Mutating a minibinder against a DUF4375 domain-containing protein

The target, a DUF4375 domain-containing protein from Comamonas, has this sequence: MTAENSLPEDAVSHEELLDLGARLQQALKNRADPQQPVSQAVTDVMLAAFIARNLHQGGFAQLFFNAQGGYLREMADMLQNVNARNTLNLYERAVRVCLADKPGYQSFLASDFVSDSALKNALHEVSLDYFASGLQFELEAAAQLRLVCQQARIWLRQHSCL

The starting design is an 81-residue minibinder: MKEGEINVYKHVLLNNEEGRKLLEIIKASVPKEKIKEGKEEIIEEYKKIAKEKGIPPLKVRVAFELLLLLYEEKVNGKLKR

The site combines the target's helical residues L55, H56, Q57, Q62, K120, N121, H124, E125, S127, L128 and F131 with its loop residues G58, G59 and F113 to D116. The binder faces it mainly with its first and fifth helices. Every structure and binding outcome here comes from computation, not experiment. Each candidate mutates the running best, initially the starting design, and is compared with it.

The first candidate is H11R, in the binder's first helix, where histidine hydrogen-bonds to the backbone of target Q57 and rests against F113 and H124. The mutation is predicted to preserve affinity, and the starting design stays. Arginine keeps the contact with target F113 and hydrogen-bonds to Q62 instead, so one polar link may simply stand in for another.

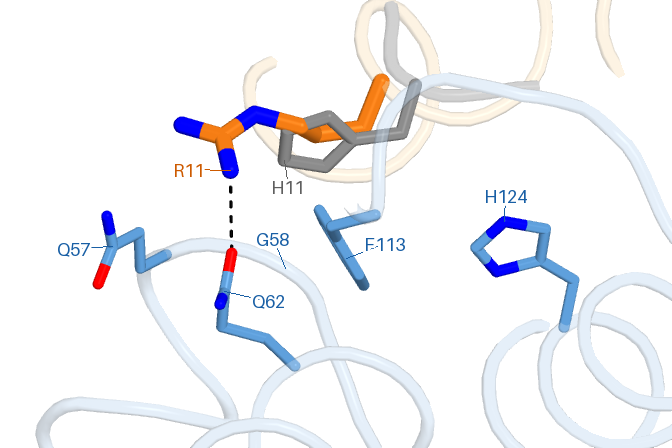
H11R beside target Q57, Q62, F113 and H124, with the old side chain gray, the new one orange and target residues blue. Each close-up shows one of several predicted models, with close polar atoms joined by dashes; the discussion ignores those that don't recur across predictions.

N7G changes an asparagine in the same helix that hydrogen-bonds to the backbone of target H56 and lies against Q57. This variant is expected to bind far worse and is dropped. The model cannot place it reliably on the target. Glycine has no side chain to make the bond and also tends to destabilize helices, and either effect could be responsible.

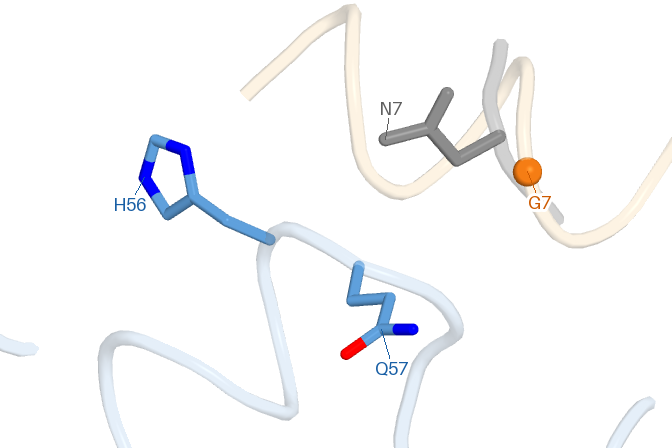
N7G with target H56 and Q57.

K2S alters the binder's opening loop, where lysine leans on target F131 and hydrogen-bonds to the backbone of G134 and L135. The predicted effect is favorable, and the variant becomes the running best. Serine only grazes target F131, so the contacts do not explain the gain. Perhaps tethering a long, flexible lysine costs more than its bonds return.

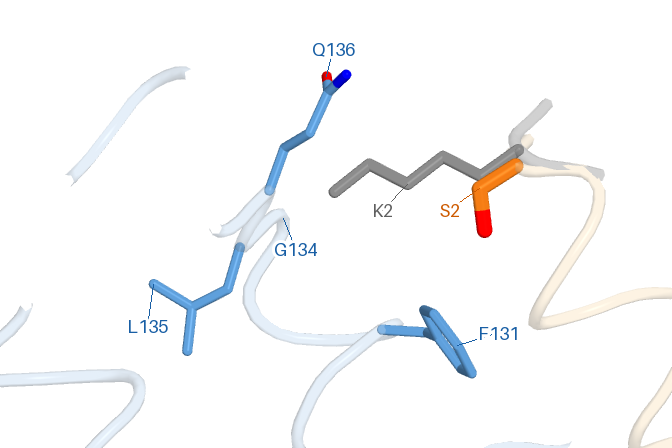
K2S near target F131, G134, L135 and Q136.

In E5Q+L58F, the first-helix glutamate touches target F131, and the fifth-helix leucine touches target N121 and E125. The pair is predicted to associate more readily than the running best, and both mutations are carried forward. Glutamine keeps the F131 contact, while phenylalanine extends leucine's reach to target H124 and L128. A broad ring plausibly covers this helical face better, although the gain cannot be assigned to either mutation alone.

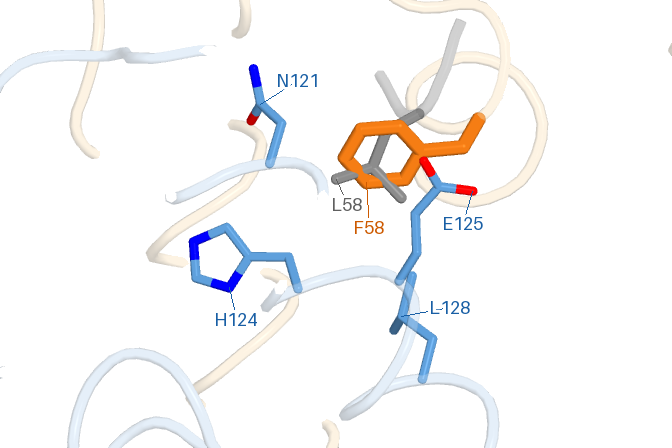
L58F against target N121, H124, E125 and L128.

Y9F removes the hydroxyl from a first-helix tyrosine that sits against target L128. Grafting it onto the running best leaves the modelled grip about the same, so tyrosine stays. Phenylalanine meets the same leucine, which suggests that the hydroxyl adds little to this nonpolar contact.

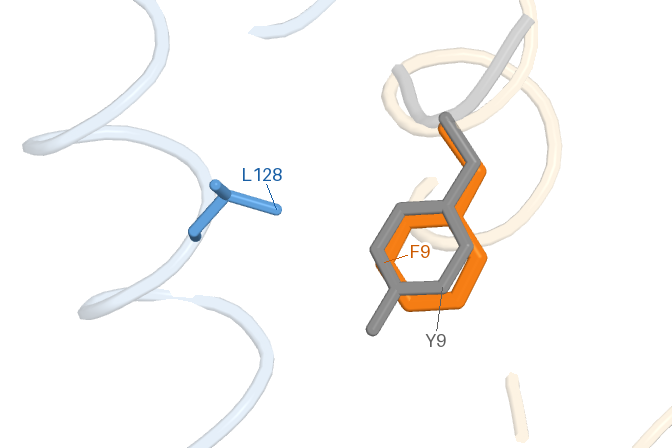
Y9F beside target L128.

N15D puts a negative charge at the end of the first helix, where asparagine only brushes target V114. The binder is predicted to stick much more tightly, and this becomes the running best. Aspartate itself still makes little contact, but binder N16 now hydrogen-bonds to the backbone of target V114 and touches D116. A close approach of like charges, between binder E18 and target D116, also disappears. The benefit may therefore be indirect, arising from how the neighboring residues settle against the target loop.

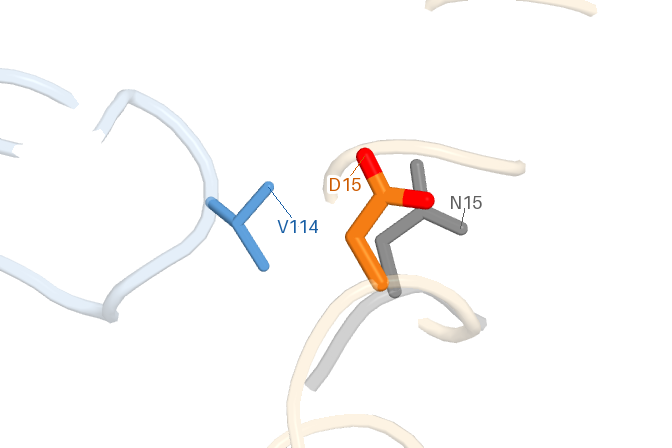
N15D near target V114.

V8F+F58Y enlarges two binder residues. The valine nestles among target G58, H124, L128 and F131, and the phenylalanine spans target N121, H124, E125 and L128. The combination is predicted to lower affinity sharply and is set aside. The new ring at position 8 also reaches target G59 and S127, while tyrosine hydrogen-bonds to N121 but leaves L128. Binder E3, N7 and H11 all lose their hydrogen bonds to target H56 or Q57. Extra bulk may wedge the first helix out of position, though the tyrosine could share the blame.

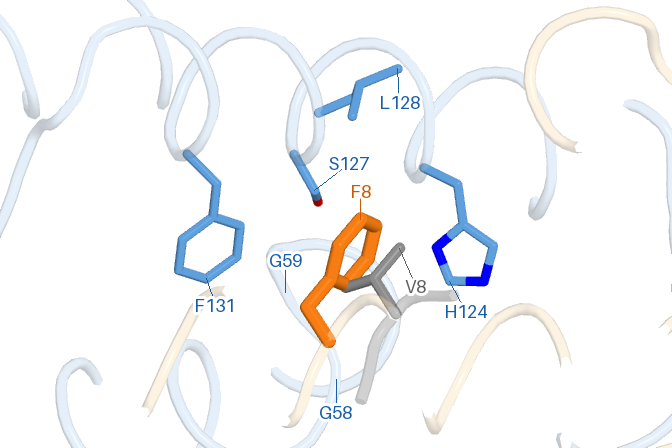
V8F among target G58, G59, H124, S127, L128 and F131.

N7H+F58N replaces both the asparagine bonded to the backbone of target H56 and the ring lying across target N121, H124, E125 and L128. Computed binding is far worse, and neither mutation is kept. No dependable bound arrangement emerges, so there are no new contacts to inspect. Histidine may be unable to reproduce the backbone bond, and a small amide probably covers less surface than the ring, but the two effects cannot be separated.

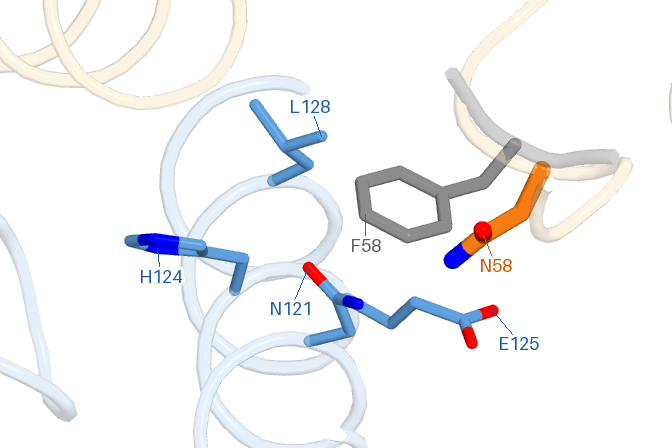
F58N, laid onto the earlier design's pose, with target N121, H124, E125 and L128.

E3D+K59H changes a first-helix glutamate that hydrogen-bonds to target H56 and a fifth-helix lysine that forms a salt bridge with target D116. The predicted effect is strongly unfavorable, and the running best stands. Aspartate touches H56 without bonding to it, and histidine gives up the salt bridge for a hydrogen bond to target N121. Both new side chains are shorter, and histidine is mostly uncharged, so either lost interaction might account for the result.

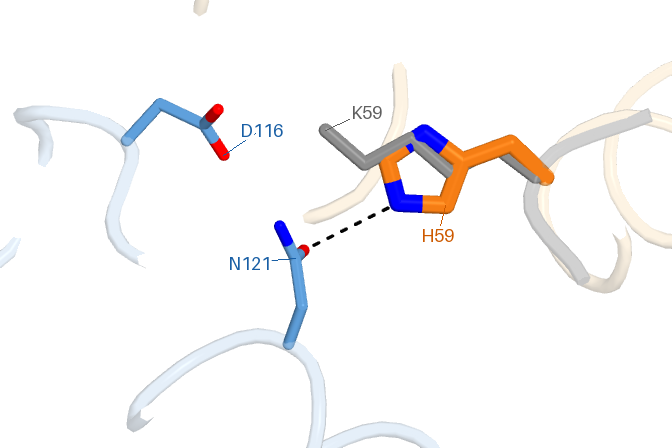
K59H with target D116 and N121.

E18L, in the binder's second helix, replaces a glutamate that touches target D116. The variant is expected to associate about as readily as the running best and is not adopted. Leucine keeps that contact, while binder D15 gains a salt bridge to target K120 and binder V8 shifts from target H124 and L128 to S127. These changes may offset one another, or the charge at position 18 may matter little in this arrangement.

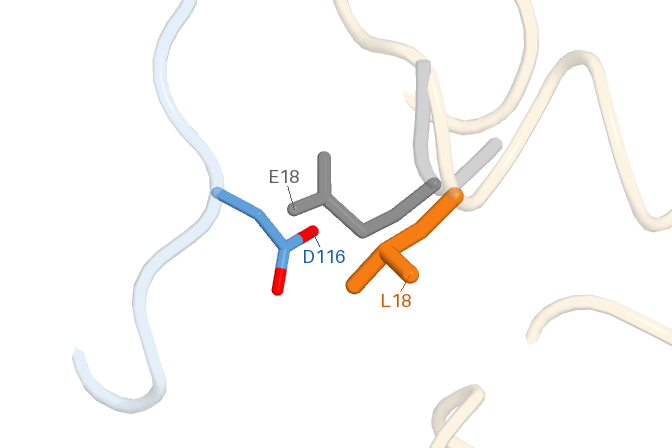
E18L beside target D116.

G4A adds a methyl group in the first helix, where glycine makes only glancing contact with target L55, H56 and F131. The predicted grip is essentially unchanged, and glycine remains. Alanine fits against target H56 and F131, but binder E3 loses its hydrogen bond and binder V8 slips from target H124 and L128. There seems to be room for a small side chain, with no net reward.

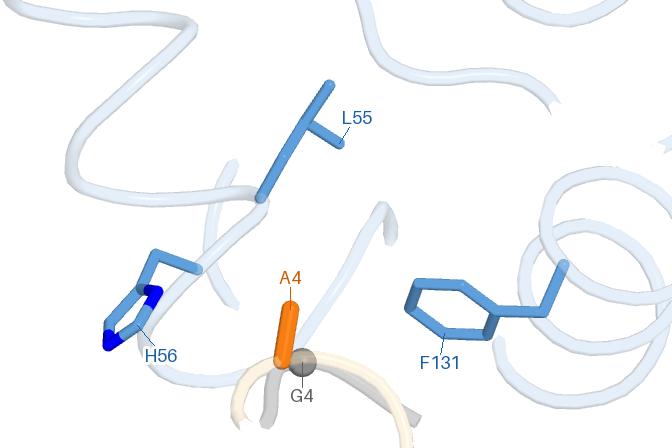
G4A near target L55, H56 and F131.

E3D alone shortens the binder glutamate that touches and hydrogen-bonds to target H56. The variant is predicted to stick much as before, so the running best is retained. Aspartate again keeps the contact and loses the bond, which therefore appears dispensable. By inference, the large loss with E3D+K59H comes mainly from K59H, probably through removal of the salt bridge to target D116.

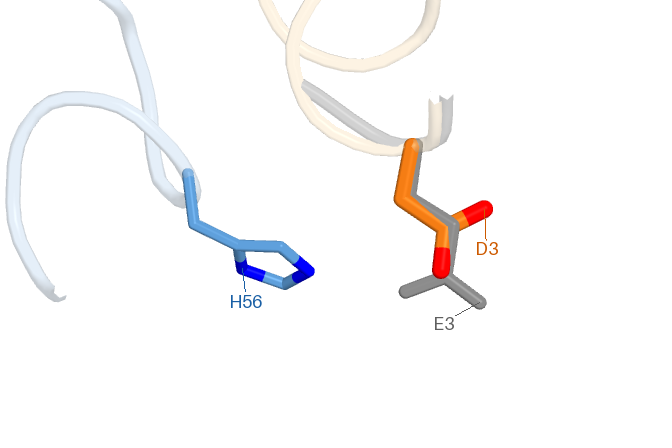
E3D beside target H56.

G4E+D15E changes two first-helix residues that have little direct contact, the glycine near target L55, H56 and F131 and the aspartate near target V114. The pair is predicted to reduce affinity greatly and is discarded. Binder E4 hydrogen-bonds to target H56 and touches F131, while binder E3 loses H56 altogether. Binder E15 gains a salt bridge to target K120 and a hydrogen bond to H124, but comes close to the like charge of D116. Crowding at position 4 or repulsion at position 15 could outweigh the new bonds.

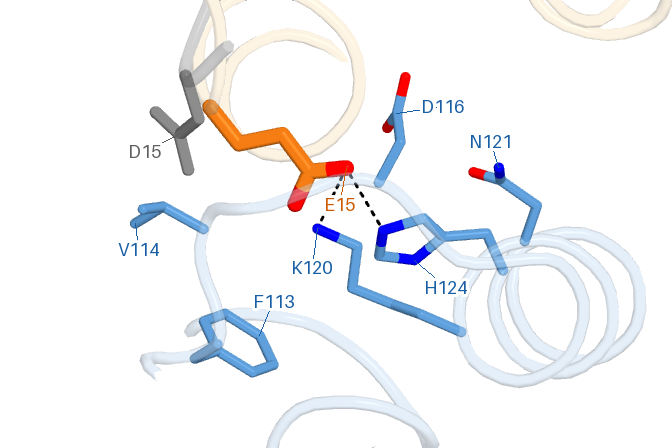
D15E among target F113, V114, D116, K120, N121 and H124.

E3K+V62K replaces the glutamate bonded to target H56 and a fifth-helix valine that just skims target L128. This variant binds far worse in the prediction and is not carried forward. Binder K3 touches target H56 without a hydrogen bond, and binder K62 lies against target L128. Binder F58 loses target H124 and L128, and binder N16 loses its bond to target V114. Since E3D tolerates losing the H56 bond, charge reversal at position 3 or displacement of the ring by K62 is the likelier cause.

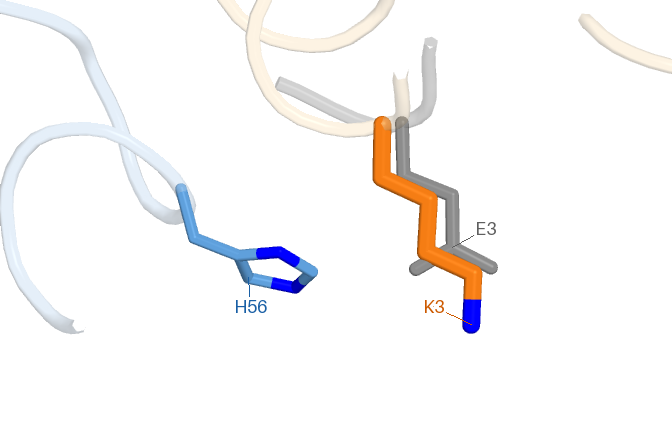
E3K beside target H56.

F58V shrinks the fifth-helix residue that covers target N121, H124, E125 and L128. The computed effect is highly unfavorable, and phenylalanine stays. Valine reaches only N121 and E125, and binder N16 comes away from target V114 and D116. This single mutation suggests that the ring's reach to target H124 and L128 matters, although valine's poorer fit to a helix may contribute too.

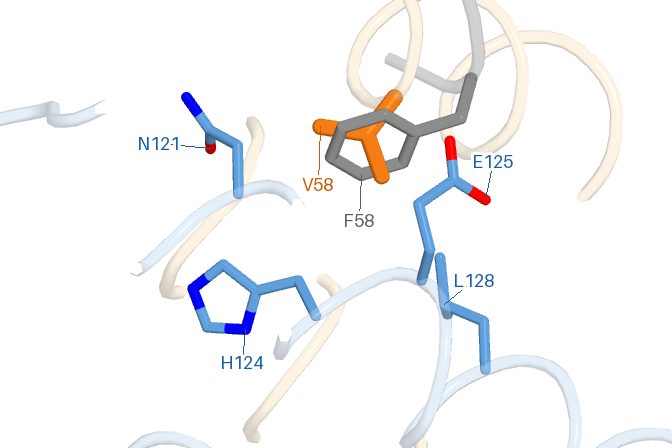
F58V against target N121, H124, E125 and L128.

The best design overall carries K2S+E5Q+N15D+L58F. It has a confidently modelled interface and is predicted to bind far better than the start. Its sequence is: MSEGQINVYKHVLLDNEEGRKLLEIIKASVPKEKIKEGKEEIIEEYKKIAKEKGIPPFKVRVAFELLLLLYEEKVNGKLKR

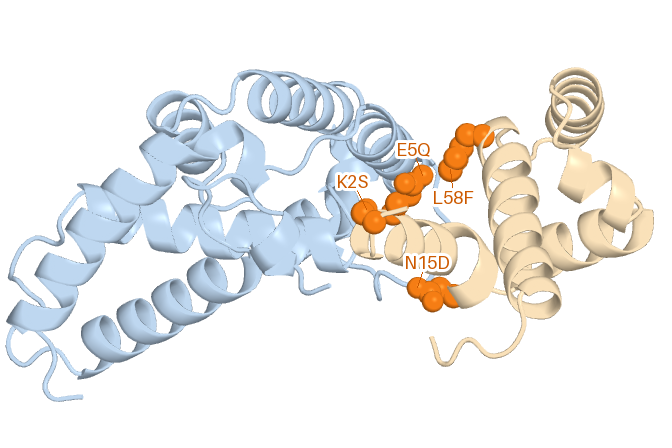
The final complex, with the target pale blue, the binder pale orange and the side chains that differ from the start shown as orange spheres.

For this target, the predictions favor phenylalanine at binder position 58, spread across target N121, H124, E125 and L128, and lysine at 59, paired with target D116. In the first helix, they favor asparagine at 7 to bond to the backbone of target H56, and aspartate at 15, with binder N16 meeting the backbone of target V114. A compact valine at 8 and either tyrosine or phenylalanine at 9 supply nonpolar contact around target L128. Serine is preferred to lysine at 2, while glutamine at 5 has no independent test. D3, A4, R11 and L18 are each tolerated in the binder without predicted gain.

The predictions argue against glycine at binder position 7, valine at 58 and, by inference, histidine at 59. V8F+F58Y, N7H+F58N, G4E+D15E and E3K+V62K are disfavored as pairs, with individual blame unresolved. Added bulk or new bonds bring no predicted benefit when they disturb the contacts that seat the two helices.